# Fitting a minibinder to the aromatic face of a DUF1905 protein

Exposed aromatic rings with charged groups close by pose a double problem: a binder has to cover the nonpolar surface without leaving polar groups short of partners. The target here, a DUF1905 domain-containing protein from Alphaproteobacteria, presented such a site across its strands and loops, and the binder was a helical protein of 94 residues. All structures and binding outcomes below were computed, and none was measured.

Target sequence: MEGDMDRFTFEAQVIQWRGPAPYFFAAIPAEVADKISRLRKVFSYGWGVIPVTVSIQSVPFCTSLFPKDGGYLLPLKDAVRKKLAIPEDGVLQIVLTLGRSE

Starting binder: SKKYLAEYKKVLPLAKKLRAIFDARQIESDEEWRKAPKGDIEETIESMRKAAKSPMVKEEVEKLEKVPNEGDGFYISTLLMIEDLEEAIREAEQ

Predicted starting complex, target first:
């Protein structure tokens, strides 16, 4: 299952971006970000943004990866964080597939 | 909720217009972004603000207004707003 070229399973640190700004992200580990970057021409659009389907705690949702500082950030929108009780820091287990199926 | 469905459908094309304006400019740096004329962007945000009755749209407009000098922050906020609106419309139409 983890051998699919466009599907990744990893742990990621929750970070807050822009200080008092309301945005929280999962910081994609460098090894995974490198693999995703090699596929970017197939999946990305404006500013290198990549649409993704994500599963956290077995709950799926769609969003986009945002390139930042040579890596990628996965947004943790307020609705998702509240629904899954995701803390404002800590580590998440993430299953991520490039592209959107919904 | 269905209460704000008409508002979401009115605001969604405005958010997509912001994305299209940003994409068409092909801005490559925050310095280019800070120097670029933003009248069309500002007019579009104002239209969103005038339409904003729902807590969600009010909050999203505030987020757009908090990242004026960083192009990636503005673009990210615009994309997240589109995603939120599309999801809200989908849920309301079920």
């Amino acid at each position: 299952m983890e051998g699919d070229m466009d599907r990744f399973t990893f742990e990621a640190q929750v970070i807050q971006w822009r200080g008092p700004a309301p945005y929280f992200f999962a910081a994609i580990p460098a090894e995974v970000a490198d693999k995703i970057s090699r596929l970017r021409k197939v999946f990305s659009y404006g500013w290198g943004v990549i649409p993704v389907t994500v599963s956290i705690q077995s709950v799926p949702f769609c969003t986009s990866l945002f390139p930042k500082d040579g890596g990628y950030l996965l947004p943790l929108k307020d609705a998702v964080r509240k629904k899954l009780a995701i803390p404002e820091d800590g580590v998440l287990q993430i299953v991520l597939t490039l592209g959107r199926s919904e | 909720s269905k209460k704000y469905l008409a508002e979401y459908k009115k605001v969604l094309p405005l958010a997509k217009k912001l994305r299209a304006i940003f994409d068409a400019r092909q801005i490559e740096s925050d310095e280019e972004w800070r120097k670029a004329p933003k009248g069309d962007i500002e007019e579009t945000i104002e239209s969103m603000r005038k339409a904003a009755k729902s807590p969600m749209v009010k909050e999203e407009v505030e987020k757009l207004e908090k990242v004026p000098n960083e192009g990636d922050g503005f673009y990210i906020s615009t994309l997240l707003m589109i995603e939120d609106l599309e999801e809200a419309i989908r849920e309301a139409e079920q």

At the start, the binder's fifth helix made most of the contacts. Its Y75, I76, L79 and L80 lay against a patch that included target Y23, W47 and F66, while its D72, E83 and D84 formed salt bridges. Each round mutated the best design so far, called the template.

## Round 1: G71->Q/D72->F

Were the binder to take on G71->Q/D72->F, the model predicted, binding would improve. On the fifth helix, D72 had touched target W47 and paired with target K68. Phenylalanine gave up that salt bridge to nestle among target W17, F25, F66, K68 and L73, while Q71 rested on target W47, which glycine had hardly reached. Burying a ring in this largely nonpolar pocket probably helped, although neither mutation was tested alone. Both entered the template.

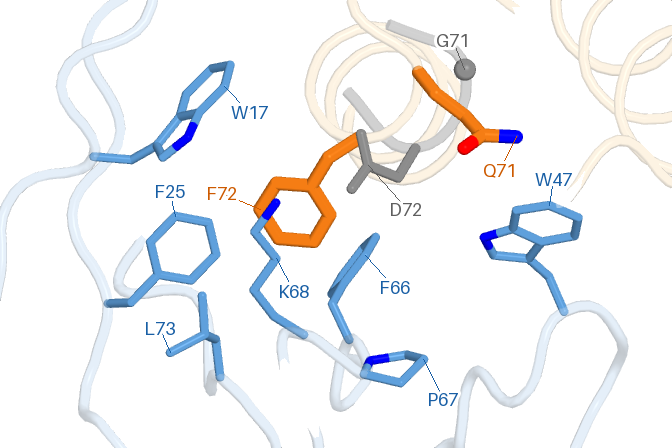
G71->Q/D72->F, with old side chains in gray, new ones in orange and target residues, including W17, F25, W47 and F66, in blue. In every panel, a dashed line is a polar contact in that particular model; the text goes by what most predictions agree on, which may be fewer bonds.

## Round 2: L80->V/E83->Q

Once edited by L80->V/E83->Q, the binder was expected to bind far less strongly. Further along the same helix, L80 had lain against target Y23, F66 and P75. E83 had hydrogen-bonded to target T63 and S64 and paired with target K77 and R100. The variant could not be placed reliably on the target, so lost nonpolar reach and lost charge were only possible causes. The template stood.

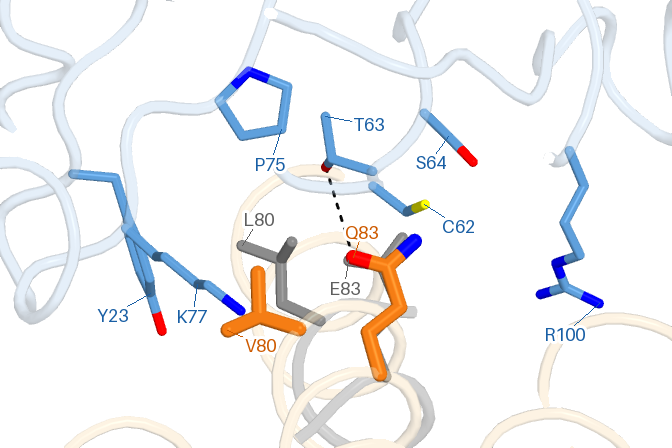
L80->V/E83->Q beside target Y23, T63, S64, P75, K77 and R100.

## Round 3: L80->W

As I read the prediction, L80->W was a large loss for binding. This single mutation left no trustworthy bound arrangement. Tryptophan's rigid double ring may have been too bulky for the space that leucine filled between target Y23, F66 and P75. Leucine stayed.

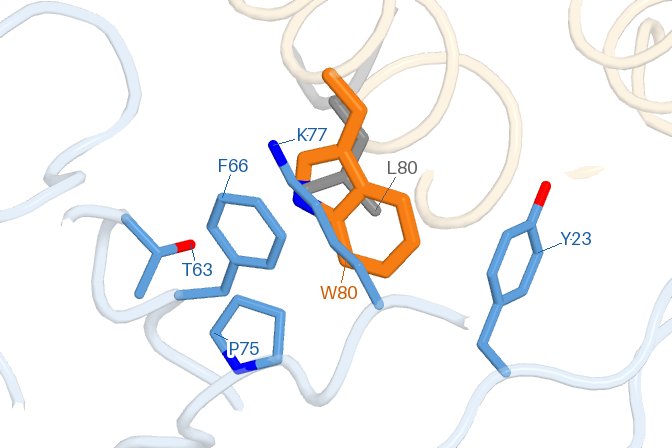
L80->W among target Y23, F66, P75 and K77.

## Round 4: D84->S

From what the model said, D84->S likely had little effect on binding. Near the end of the interface helix, aspartate had formed a salt bridge with target K77, which serine only grazed. Binder F72 also lost contact with target L73. Salt bridges open to water often contribute little, which could explain the tolerance. The template kept D84.

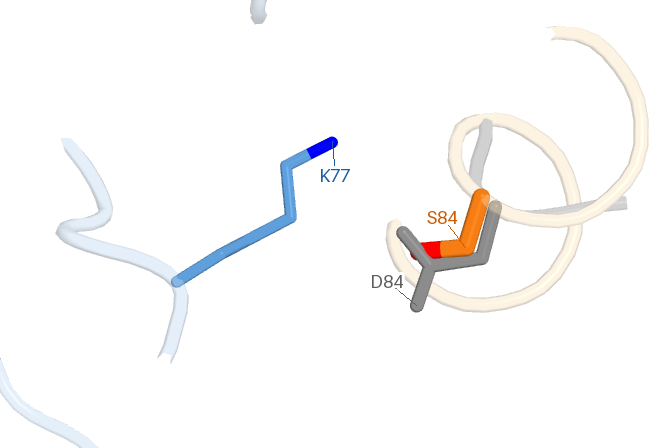
D84->S next to target K77.

## Round 5: E70->R/L80->Y

The E70->R/L80->Y mutations compromised predicted affinity. In a binder loop, R70 kept glutamate's contact with target W17 but not with P20. Y80 touched target Y23 and K77, giving up leucine's contacts with F66 and P75, and binder E83 lost its hydrogen bond to target S64. A flat ring seemed a poor substitute for leucine, though arginine may have shared the blame. Neither was kept.

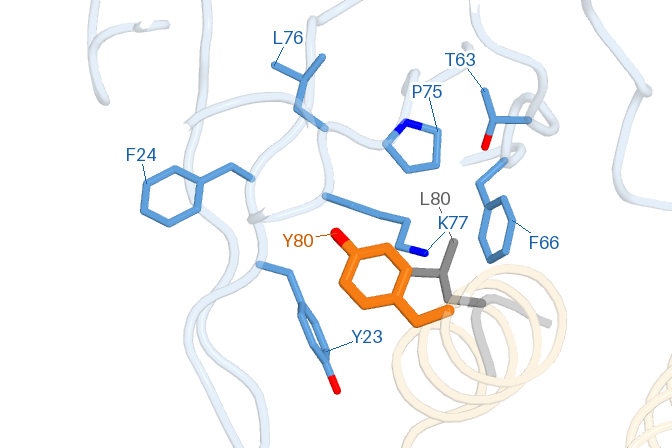
L80->Y with target Y23, F66, P75 and K77.

## Round 6: G73->A/L80->H

Were the binder to adopt G73->A/L80->H, the computed result would be a severe loss of binding. Binder G73, early in the fifth helix, had only brushed target W17, and no dependable complex emerged to show new contacts. Polar histidine plausibly suited leucine's nonpolar seat badly, but its effect was not separated from alanine's. The template was unchanged.

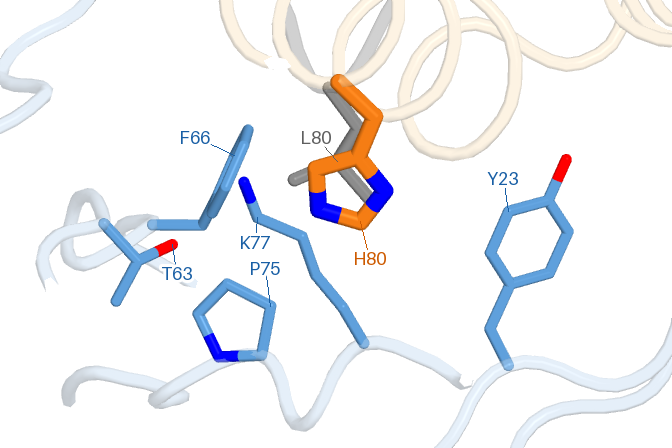
L80->H near target Y23, F66, P75 and K77.

## Round 7: G73->L

With G73->L, the binder was predicted to bind more strongly. Where glycine had offered no side chain, leucine reached target W17 and Y23. Covering those rings, and perhaps steadying the helix, apparently outweighed losses elsewhere, including the hydrogen bond from binder E83 to target T63. The mutation was carried forward.

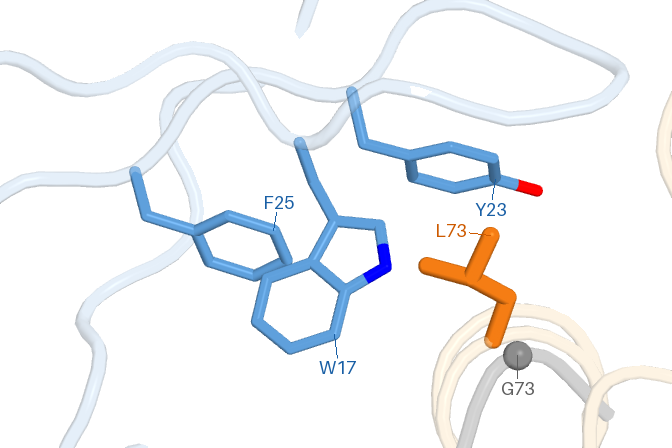
G73->L facing target W17, Y23 and F25.

## Round 8: D23->E

The way I saw it, D23->E was a non-event for modelled binding. On the binder's first helix, aspartate had hydrogen-bonded to target W47, whereas the longer glutamate leaned against that residue. The charge was preserved, and the two contacts seemed of similar worth. The template retained D23.

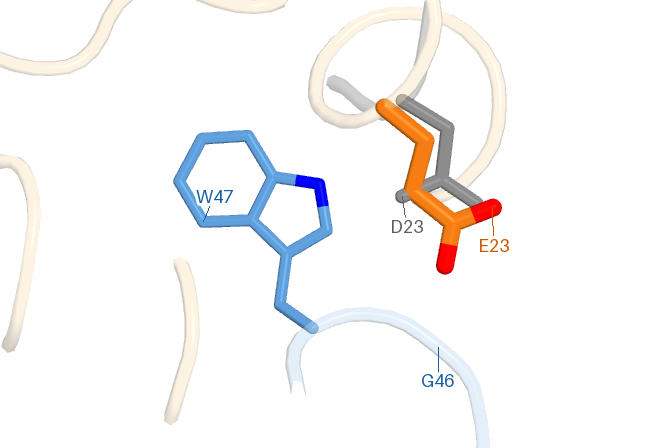
D23->E alongside target G46 and W47.

## Round 9: F22->L/E83->M

According to the model, F22->L/E83->M likely diminished binding sharply. On the first helix, F22 had rested on target W47, but leucine found no lasting contact. M83 touched target T63, yet lacked glutamate's hydrogen bond to target S64 and salt bridge to K77. Either the lost ring contact or the lost polar pairing could have been responsible. Both mutations were dropped.

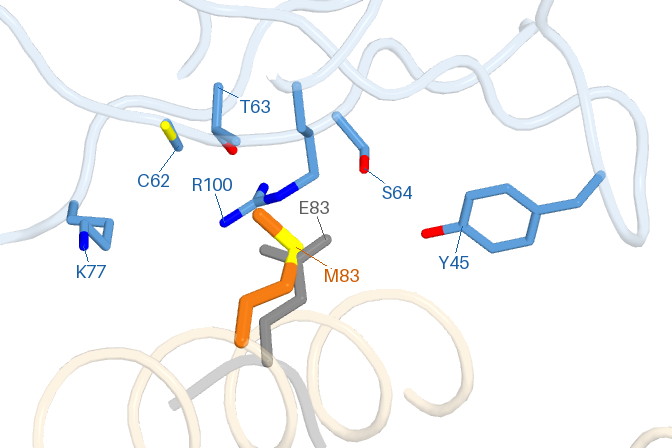
E83->M with target T63, S64, K77 and R100.

## Round 10: V67->M/D84->A

The V67->M/D84->A pair badly compromised computed affinity. Binder V67 had sat in a loop at the fringe of target P20 and Y23, and D84 had paired with target K77. Since serine had been tolerated at position 84, suspicion fell on the longer methionine, but without a credible bound structure the cause remained open. The template stood.

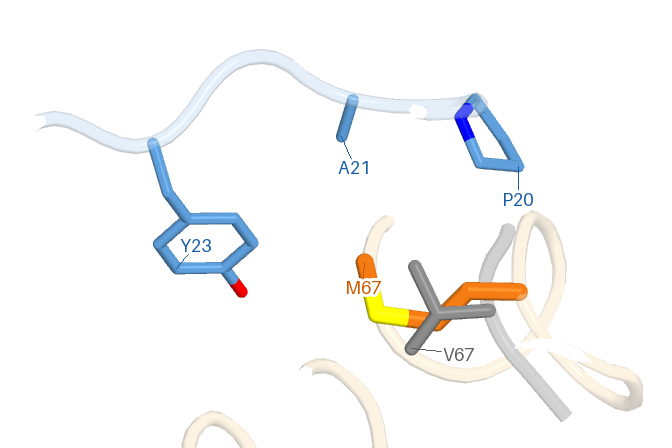
V67->M near target P20, A21 and Y23.

## Round 11: R19->E/E83->F

Were the binder to take on R19->E/E83->F, a large loss of binding would be expected. R19, on the first helix, had lain against target Y45, and glutamate held no stable contact there. F83 met target Y45, S64 and R100, but could replace neither the hydrogen bond to S64 nor the salt bridge to K77. This polar corner appeared to prefer a carboxylate, although both mutations may have cost something. Neither was retained.

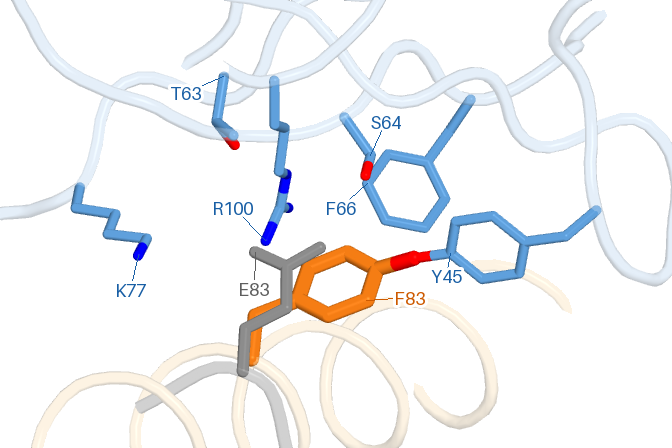
E83->F among target Y45, S64, K77 and R100.

## Round 12: I76->V

Edited by I76->V, the binder bound more strongly in the model. In the middle of the interface helix, valine touched target F25 and F66 just as isoleucine had. Around it, binder K63 gained a hydrogen bond to the backbone of target P22, binder V67 reached target P20, and binder F72 met target F25. Trimming one carbon may have let the surfaces settle together. V76 joined the template.

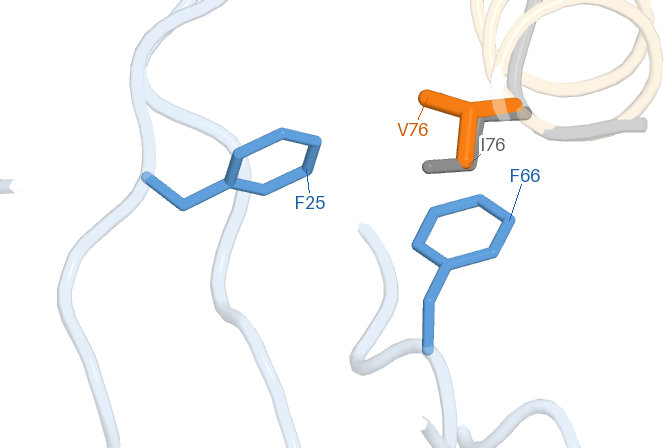
I76->V against target F25 and F66.

## Round 13: K63->Y/L80->K

To my eye, K63->Y/L80->K was a heavy loss for predicted binding. On the fourth helix, K63 had engaged target P22, Y23 and D78, while tyrosine lay on target G19 and P20 instead. K80 left leucine's place by target F66, P75 and K77 to touch Y23 and pair with D78, and the whole binder shifted. The new salt bridge seemingly could not repay the disrupted packing. The pair was set aside.

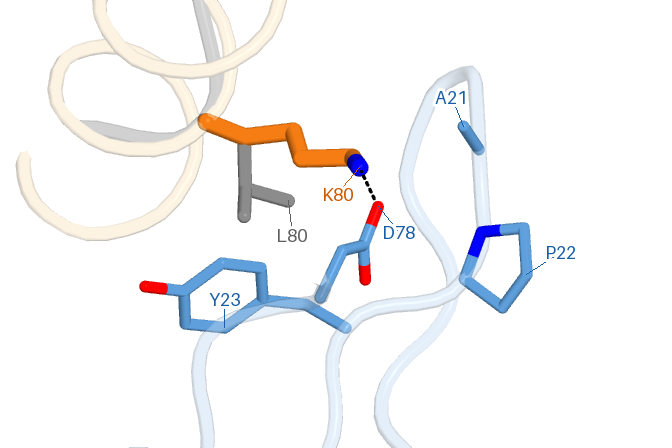
L80->K with target A21, P22, Y23 and D78, the old binder overlaid on the new pose.

## Round 14: D23->E/L79->V

From what the model said, D23->E/L79->V likely enhanced binding. E23 again traded a hydrogen bond for packing on target W47, and V79 kept leucine's contacts with target V49 and F66. One helical turn away, binder Y75 gained a hydrogen bond to the backbone of target W47 and a contact with F66, though binder E83 lost its salt bridge to target K77. D23->E had been neutral on an earlier template, which hinted that the smaller valine allowed a closer fit, but L79->V was never tested alone. Both were carried forward.

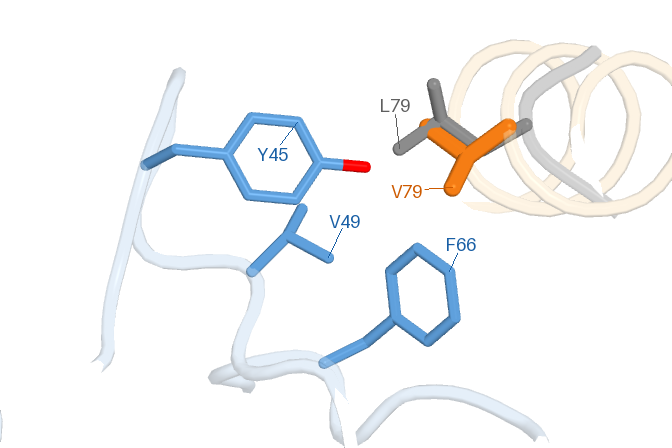
L79->V beside target Y45, V49 and F66.

## Round 15: Y75->A/E83->Q

The Y75->A/E83->Q mutations greatly compromised predicted affinity. Alanine still touched target W47 but lost tyrosine's hydrogen bond to its backbone, along with contacts to target V49 and F66. Q83 kept the hydrogen bond to target S64 but, being neutral, lost the salt bridge to R100. Either loss could have mattered, and the template was left alone.

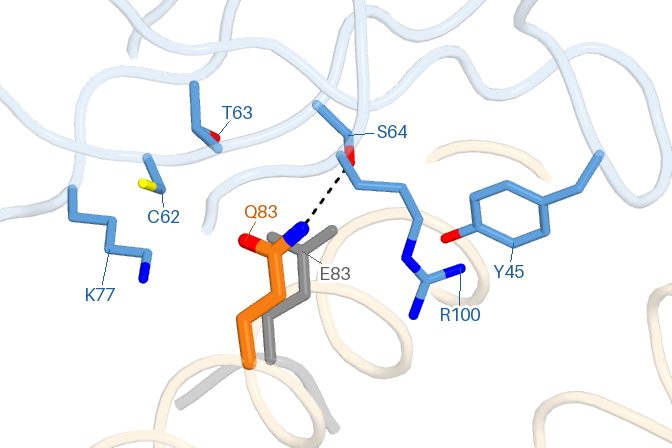
E83->Q with target T63, S64, K77 and R100.

## Round 16: Q26->W/K66->I

Were the binder to acquire Q26->W/K66->I, the modelled result would be weaker binding. In a binder loop, W26 lay against target W47, which glutamine had scarcely reached. On the fourth helix, I66 touched target P20 where lysine had touched A21. These contacts did not explain the decline. Neither mutation was kept.

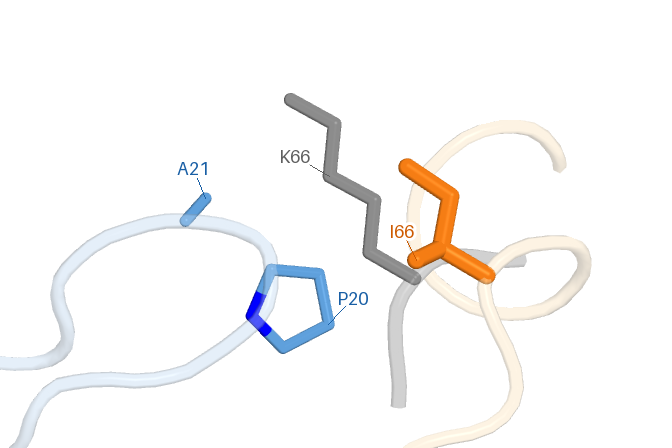
K66->I next to target P20 and A21.

## The best design and what the target wants

The template from round 14 ranked best, far above the start and with a confidently predicted interface. It carried D23->E/G71->Q/D72->F/G73->L/I76->V/L79->V.

Final binder: SKKYLAEYKKVLPLAKKLRAIFEARQIESDEEWRKAPKGDIEETIESMRKAAKSPMVKEEVEKLEKVPNEQFLFYVSTVLMIEDLEEAIREAEQ

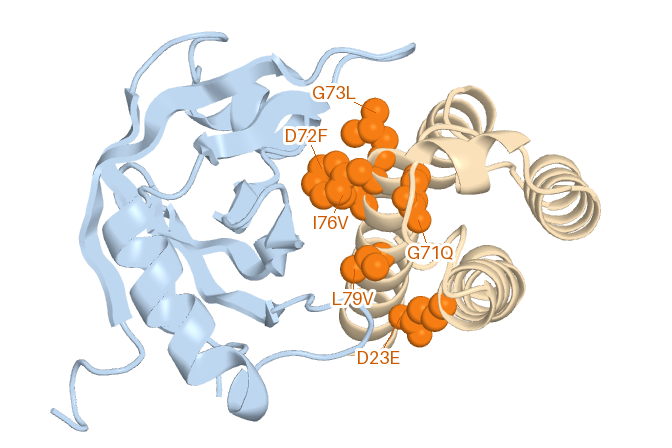
The final complex, with the target in pale blue, the binder in pale orange and side chains that differ from the start as orange spheres.

The predictions favored a helix with closely fitted nonpolar side chains. Binder F72 and L73 covered the rings around target W17 and F25, small valines at 76 and 79 sat over target F66, and binder Y75 offered target W47 both a ring and a hydrogen bond. Position 80 did best as leucine, since every variant with a smaller, aromatic or charged residue there fared worse, although only tryptophan was tested alone.

At the polar edge, the predictions favored glutamate at binder position 83, facing target S64, K77 and R100, with the caveat that its replacements always came with a second mutation. Binder position 23 tolerated either acid, and position 84 tolerated serine. On this computed evidence, the things to avoid were crowding position 80, removing the charge at 83, stripping the rings at 22 and 75, and assuming that a larger hydrophobic side chain would always fit better.